The target is FlgN from Halobacteroidaceae, a member of a family of bacterial flagellar export chaperones. Its binding site combines a largely helical surface, where hydrophobic side chains lie among polar ones, with a segment near the C terminus.

Target sequence: MFLLGDCRISDCEMKNLLILLGKLVINNYPVIILEYNHQLSTELKELMTTVINNLQICSQLENKICDLQTKLDVDLEDEILDQKLEFYTNSLSLKSKRLKELQVDNYQLLAEIGEKVFGRRILSERNEFTNIYLELEELIEKGGCIKDIKMSYKNKEVTNQYSKNKLNYINL

The starting design is a 64-residue minibinder with two helices joined by a loop: SREDREEIERKGRILERALDFIDSLERSGRISEETADFARLFIRALQRFLRELARAEAREEARR

Predicted complex (target, then binder):
Amino acid sequence: MFLLGDCRISDCEMKNLLILLGKLVINNYPVIILEYNHQLSTELKELMTTVINNLQICSQLENKICDLQTKLDVDLEDEILDQKLEFYTNSLSLKSKRLKELQVDNYQLLAEIGEKVFGRRILSERNEFTNIYLELEELIEKGGCIKDIKMSYKNKEVTNQYSKNKLNYINL
Amino acid sequence: SREDREEIERKGRILERALDFIDSLERSGRISEETADFARLFIRALQRFLRELARAEAREEARR
């Protein structure tokens, strides 16, 4: 099967717009994800929890580094404190890089959120979403992958069971 | 309930500290602005969700 280059360019632009739409939904109306898709809600919850746990570890490491630096200002030749400082500094570097890895690895989740929202035309009447909906509609008219976008269907049937556990959505 | 309100407040404090951590990491150069904005997206979304839960709890208490 032969694919045109314009189709591939459209697919990339469409995915970027779907990622942007996913970000807009999360930023303005995160509750909608809970109501429309339990699997995406679970994945988003796990991602958010992972981000927060990573940040808490980074804060603990920064505090230990500061404490050790203060002690080394008084005792400049303590080899044990130098070794601990190097260990915590390296650990902080690794955890900071983990945040970037989470960002890269989860663009697909953002695109899936955008796809579900766009496919059902959810929030299409809101001013925040008017331009992105117009751009997505334009790409569809130019031969974008319509089947990948129109995956919206019976999401309400899946989400009815989670509402009584909304506080547990934030697992901290 | 009182337990639910206390848990909402506890989670709120955790989220505020998380924003401070992101700011610290960005200022120290350990993460980029792009990565910090990614993390802030999720923290701020959880804050909004928590505020909506607090509003729903208050409406339920007003009804009985």

All structures here are computed, and each effect on binding is inferred from a model's assessment of the interface, with nothing measured. Each variant is made from, and compared with, the best design so far, called the baseline. Substitutions always refer to the binder.

The first variant, p.Phe38Met, replaces a ring on helix 2 that rests against target Leu102 and Gln103. It is predicted to underperform the baseline by a wide margin. The binder can no longer be placed reliably on the target, so no contacts can be assigned to Met38. A flexible thioether may be a poor substitute for the broad, rigid surface of phenylalanine.

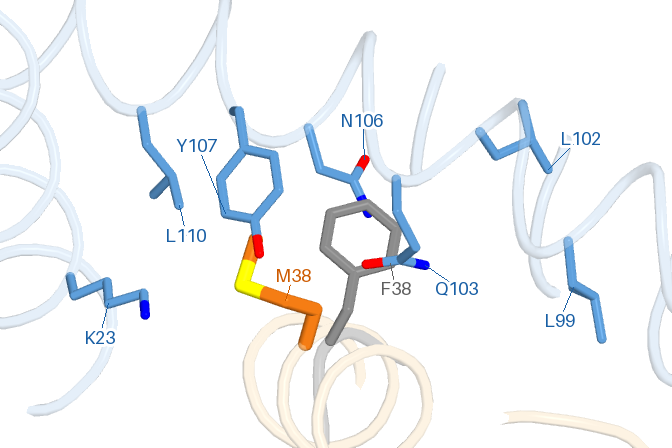
Binder p.Phe38Met near target Leu102 and Gln103, with the old side chain gray, the new one orange and target residues blue. In every panel, a dashed line is a polar contact in that particular model; the text counts only contacts that most of the models share.

On helix 1, p.Leu25Ile alters a side chain that touches target Cys58. In predicted binding, this variant is severely impaired. Its bound arrangement is too uncertain to interpret. Since the two residues are isomers, shape is the likely issue: isoleucine branches closer to the backbone, which changes its packing and suits a helix less well.

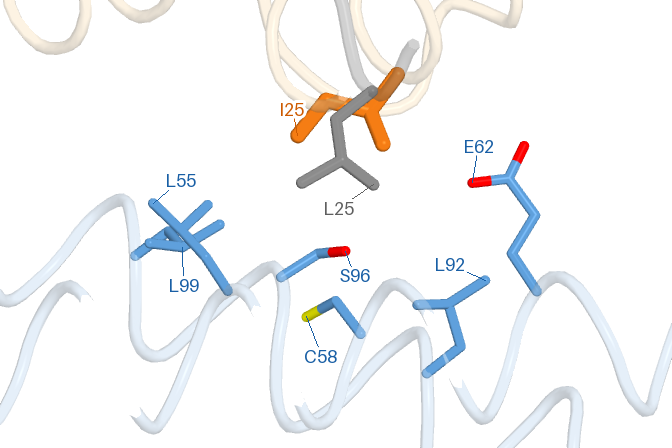
Binder p.Leu25Ile beside target Leu55, Cys58 and Leu92.

The substitution p.Phe49Leu removes a helix 2 ring that contacts target Val31, Leu34, Lys166, Tyr169 and Ile170. Modelled binding rises sharply, and the variant becomes the baseline. Leu49 touches target Ile170, while binder Asp4 gains packing and a hydrogen bond with target Tyr162 and a salt bridge to target Lys164. The smaller side chain may let the target's C-terminal segment settle more comfortably against the binder. A residue with many neighbours, as Phe49 has, is not necessarily one that fits well.

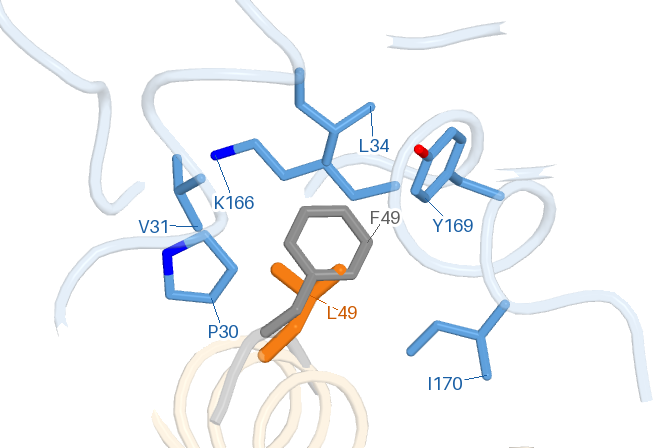
Binder p.Phe49Leu among target Val31, Leu34, Tyr169 and Ile170.

At the same position, p.Leu49Glu puts a carboxylate where leucine meets target Ile170. The prediction places it far below the baseline, so Leu49 stays. Glu49 only grazes target Pro30, Val31, Lys166 and Ile170, and binder Asp4 and Phe42 lose contact with target Tyr162 and Val51, respectively. These mostly nonpolar surroundings probably offer little compensation for stripping water from a charged group.

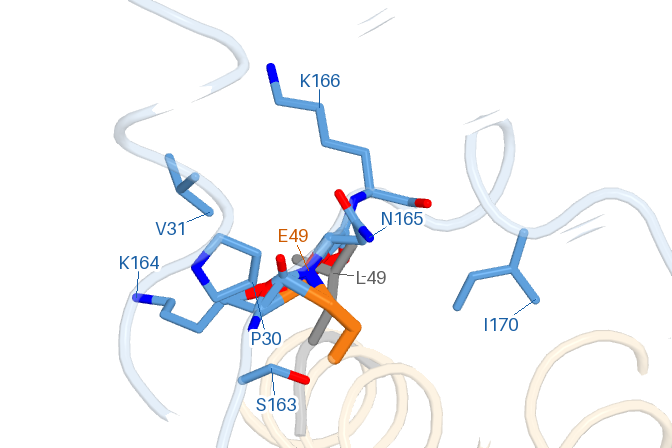
Binder p.Leu49Glu near target Pro30, Val31, Lys166 and Ile170.

On helix 1, p.Phe21Glu replaces a ring that lies across target Cys58, Ser59 and Glu62 in the current baseline. Predicted binding is improved, and Glu21 is carried forward with Leu49. The glutamate touches only target Ser59. Nearby, binder Arg30 gains a salt bridge to target Glu62 and binder Leu25 reaches target Ser59, although hydrogen bonds from binder Ser24 to target Glu62 and from binder Glu34 to target Gln103 disappear. This fairly polar patch may suit a hydrophilic side chain better than a bulky hydrophobe.

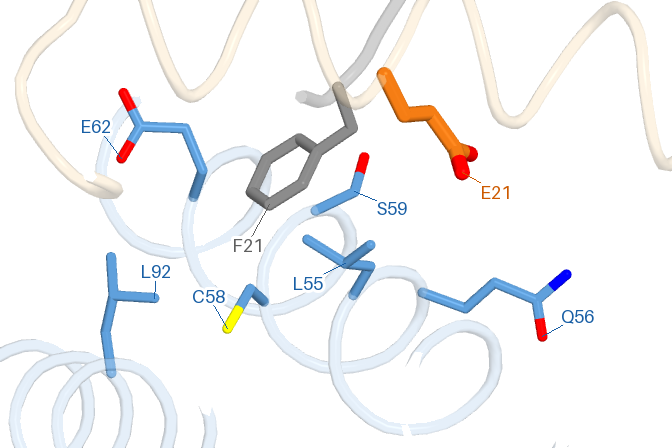
Binder p.Phe21Glu facing target Cys58, Ser59 and Glu62.

The variant p.Ser24Arg lengthens a helix 1 residue that now has no persistent contact with the target. Computed binding holds about steady, and the baseline keeps serine. Arg24 hydrogen-bonds to target Ser59 and Asn63 and leans on target Glu62, while binder Glu21 and Ser28 also gain hydrogen bonds. Such bonds may do little more than repay the cost of displacing water and ordering a long side chain.

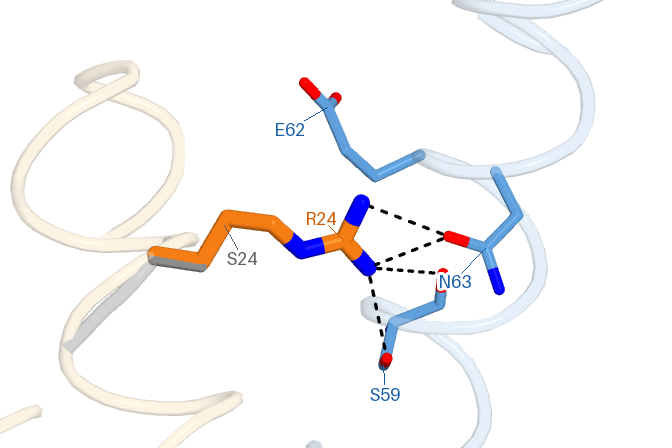
Binder p.Ser24Arg beside target Ser59, Glu62 and Asn63.

Toward the end of helix 2, p.Ala56Glu replaces a methyl group lying against target Gln161 and Tyr162. It roughly matches the baseline in the prediction and is not adopted. Glu56 makes no lasting target contact, and binder Asp4 loses its links to target Tyr162 and Lys164. Neither the alanine's packing nor those Asp4 interactions therefore appear essential, which cautions against crediting the earlier Leu49 gain to Asp4 alone.

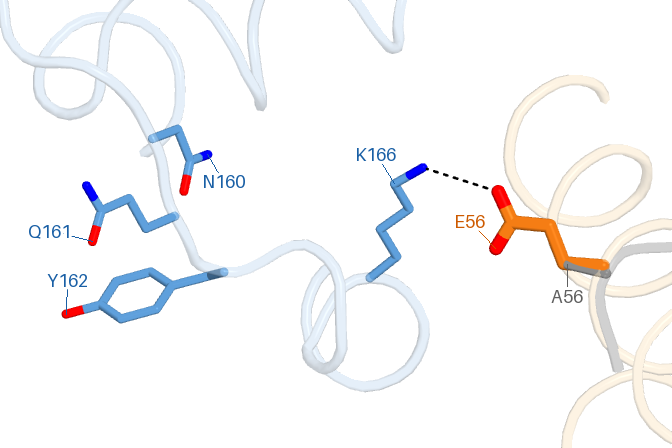
Binder p.Ala56Glu near target Gln161 and Tyr162.

In the middle of helix 2, p.Leu46Phe enlarges a residue that contacts target Met48 and Ile170. Binding is predicted to be impaired. Phe46 keeps those partners and adds target Leu44; elsewhere, some contacts form while binder Asp4 parts from target Tyr162 and Lys164. The ring may be too bulky to sit between the target's helical surface and its C-terminal segment without shifting them.

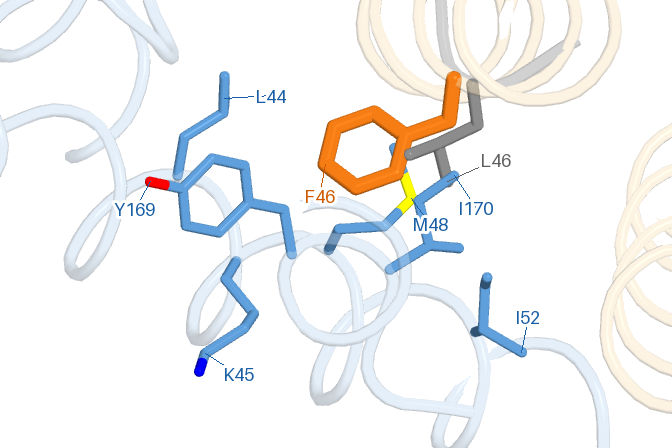
Binder p.Leu46Phe among target Leu44, Met48 and Ile170.

The substitution p.Leu53Asp changes a helix 2 leucine that nestles against target Tyr162, Lys166 and Leu167. Modelled binding drops steeply. Asp53 has no stable partner on the target, and binder Asp4 again loses target Tyr162 and Lys164. A short, charged side chain probably cannot provide the nonpolar surface on which this part of the target rests.

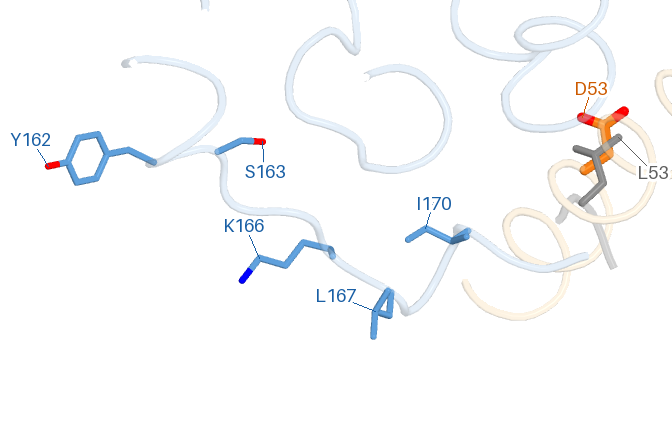
Binder p.Leu53Asp near target Tyr162, Lys166 and Leu167.

With p.Leu53Glu, a longer acid replaces the same leucine beside target Tyr162, Lys166 and Leu167. Its computed standing is far below that of the baseline. Glu53 retains packing with target Lys166 but forms no salt bridge to it, and the same binder Asp4 contacts are lost. The extra methylene brings no rescue, suggesting that the difficulty is charge in place of hydrophobic surface.

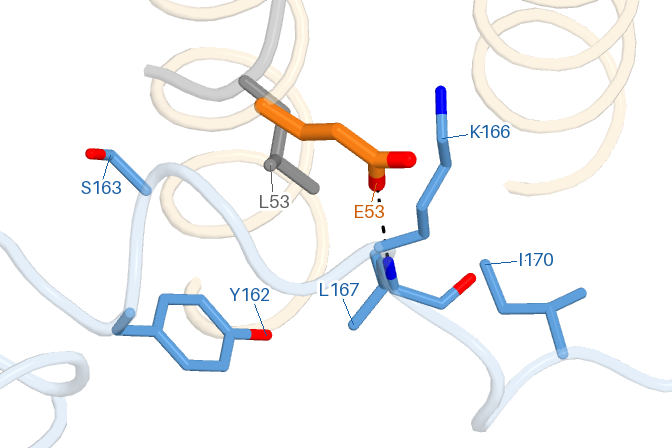
Binder p.Leu53Glu with target Tyr162, Lys166 and Leu167.

The variant p.Leu46Val shortens the side chain that spans target Met48 and Ile170. In the model, binding is strongly impaired. Val46 still touches Met48 but no longer reaches Ile170, and binder Asp4 separates from target Tyr162 and Lys164. Taken with the phenylalanine result, this suggests a narrow size preference at position 46, although valine's lower helix propensity may also contribute.

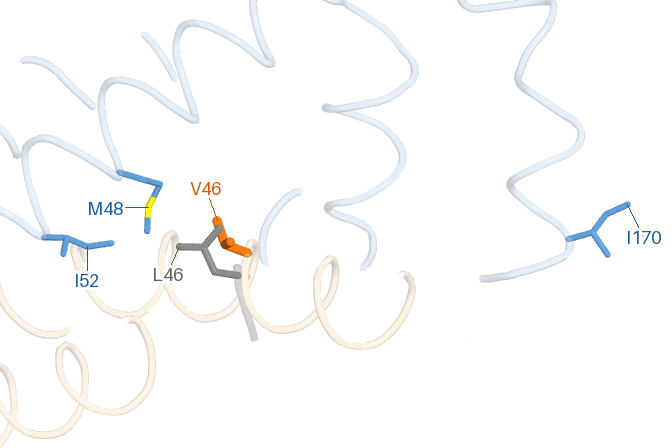
Binder p.Leu46Val beside target Met48, Ile52 and Ile170.

The substitution p.Phe38Leu exchanges a ring that, in the current baseline, contacts target Gln103, Asn106, Tyr107 and Leu110. Predicted binding drops. Leu38 keeps these neighbours except Leu110, while binder Lys11 and Ile31 lose packing against target Leu167 and Leu55, respectively. As neither leucine nor methionine stands in for phenylalanine, the reach and flat face of the ring probably matter here.

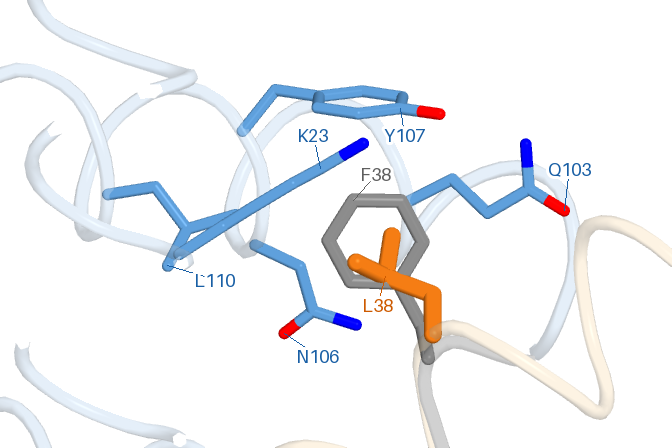
Binder p.Phe38Leu among target Gln103, Asn106, Tyr107 and Leu110.

In p.Leu53Val, a smaller hydrophobe takes the place of the leucine touching target Tyr162, Lys166 and Leu167. It is predicted to be about level with the baseline, which retains leucine. Val53 gives up Tyr162 but holds Lys166 and Leu167, and binder Glu52 gains a salt bridge to target Lys166. The contrast with both acids suggests that nonpolar contact with target Leu167 matters more here than exact side-chain length.

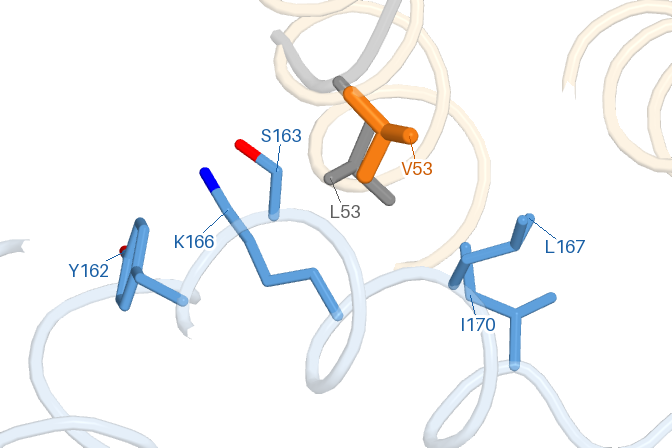
Binder p.Leu53Val facing target Tyr162, Lys166 and Leu167.

On helix 1, p.Ile14Arg introduces a charge where isoleucine meets the target's terminal Leu172. Expected binding is essentially unchanged, and the substitution is not kept. Arg14 also rests on Leu172, although binder Lys11 loses its own contact with that residue. The aliphatic part of arginine can plausibly supply the packing while its charged tip remains in water.

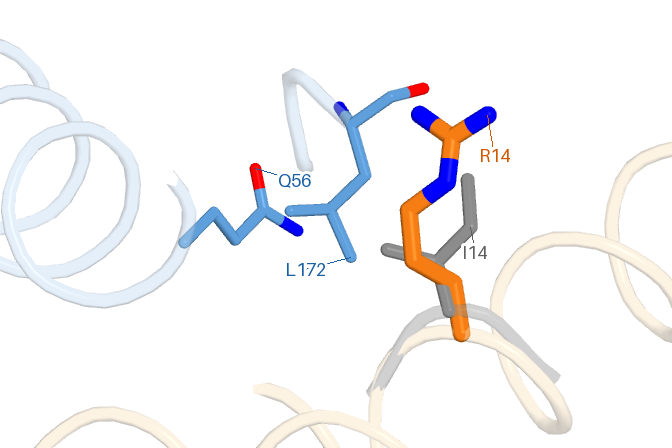
Binder p.Ile14Arg near target Gln56 and Leu172.

In the binder's loop, p.Arg30Pro replaces a residue that forms a salt bridge with target Glu62, touches target Leu92 and hydrogen-bonds through its backbone to target Ser96. Binding holds roughly steady in the model, and arginine stays in the baseline. Pro30 preserves the Leu92 contact and the backbone bond, while binder Ser28 gains a hydrogen bond to target Glu62. The salt bridge thus seems dispensable or replaceable, and may not be what explains the earlier Glu21 gain.

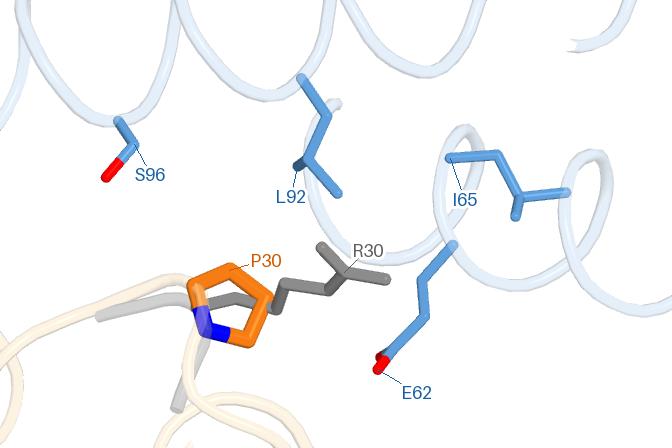
Binder p.Arg30Pro beside target Glu62, Leu92 and Ser96.

The variant p.Leu49Met alters a leucine that, in the present baseline, sits against target Pro30, Val31, Leu34 and Tyr169. Its predicted performance is close to the baseline's, and it is not carried forward. Met49 keeps the same partners, though target Tyr162 loses its hydrogen bond with binder Asp4 and its packing with binder Glu57. The position appears to favor a medium-sized, nonaromatic hydrophobe over either a ring or an acid.

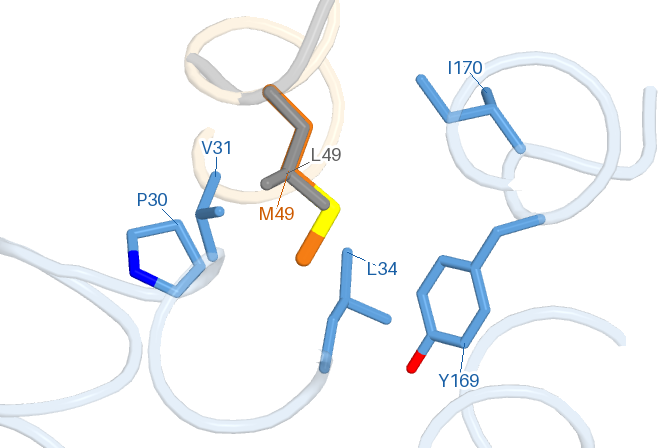
Binder p.Leu49Met among target Pro30, Val31, Leu34 and Tyr169.

The same exchange on helix 1, p.Leu15Met, affects a residue in contact with target Leu172. Computed binding is greatly impaired. Met15 retains Leu172 and adds target Ile52, while binder Lys11 loses target Leu172 and binder Asp4 loses target Tyr162. Both losses also occur in neutral variants, so the contacts do not explain the size of the effect.

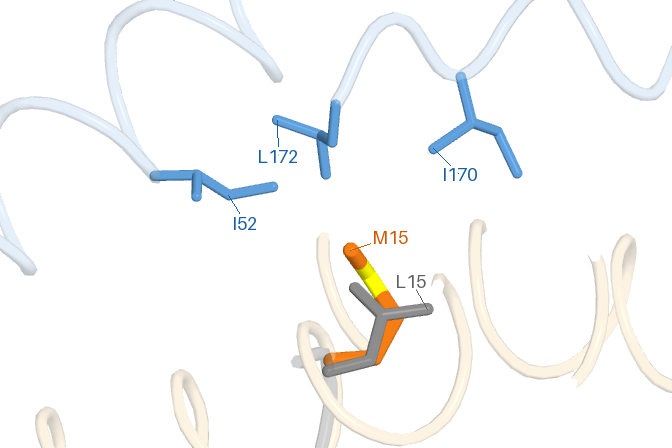
Binder p.Leu15Met near target Ile52, Ile170 and Leu172.

The substitution p.Glu21Ile places a branched hydrophobe where glutamate touches target Ser59. Binding to the target falls, according to the model. Ile21 contacts target Leu55 as well as Ser59, and binder Ile31 gains packing, but binder Asp4 and Ile8 lose target Tyr162 and Leu167, respectively. Both isoleucine and phenylalanine trail glutamate despite touching more of the target, which is consistent with a preference for polarity or negative charge at this position.

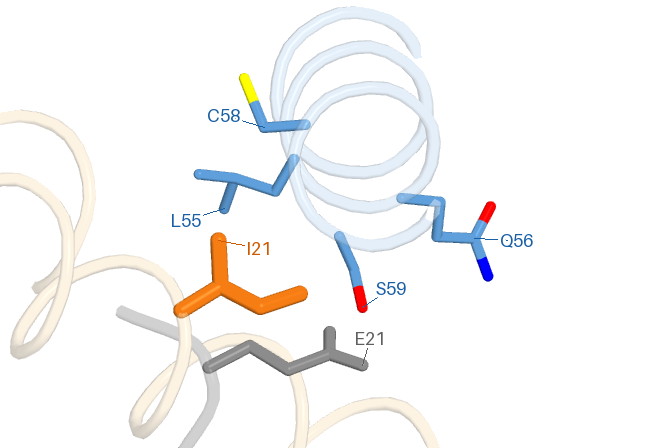
Binder p.Glu21Ile facing target Leu55 and Ser59.

Near the end of helix 2, p.Glu57His changes a residue lying against target Tyr162. It is predicted to perform about as well as the baseline, which remains in place. His57 keeps the same contact, suggesting that this interaction does not depend on a negative charge.

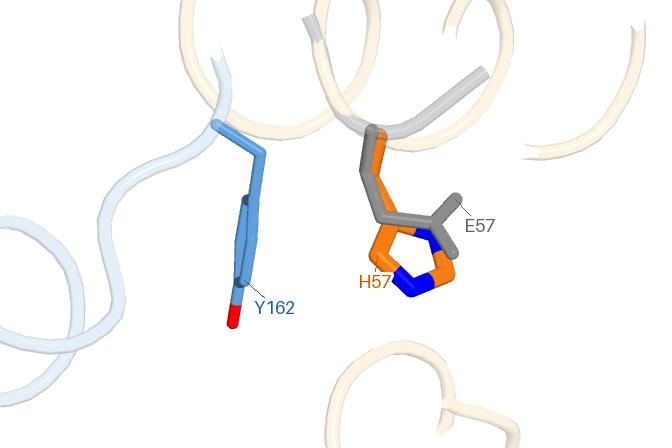
Binder p.Glu57His beside target Tyr162.

The best design overall is p.Phe21Glu/p.Phe49Leu, whose interface is modelled with confidence and whose predicted binding is far better than that of the starting design.

Final sequence: SREDREEIERKGRILERALDEIDSLERSGRISEETADFARLFIRALQRLLRELARAEAREEARR

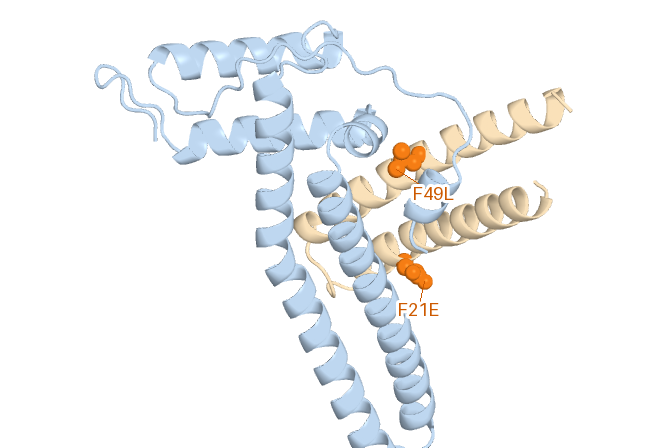
The whole final complex, with the target pale blue, the binder pale orange and the substituted binder side chains Glu21 and Leu49 as orange spheres.

For this target, the predictions favor a binder whose second helix presents a hydrophobic face of well-matched side chains. They prefer phenylalanine at position 38, against target Gln103, Asn106, Tyr107 and Leu110, and leucine at 46, spanning target Met48 and Ile170. Position 49 is best served by leucine or methionine beside target Pro30, Val31, Leu34 and Tyr169, and position 53 by leucine or valine against target Lys166 and Leu167. Binder Leu41, Phe42, Ile43, Ala45 and Leu50 complete this face in the model, although their preferences are untested. On helix 1, the predictions favor leucine at 15 and 25 and glutamate at 21, next to target Ser59.

Binder positions 14, 24, 30, 56 and 57 each tolerate the one alternative examined, without predicted gain. The changes to avoid are acids at 49 or 53, phenylalanine at 46 or 49, valine at 46, loss of the ring at 38 and bulky hydrophobes at 21, along with the seemingly mild methionine at 15 and isoleucine at 25. Across the site, the predictions reward suitable shape and polarity at these positions more than they reward added contacts.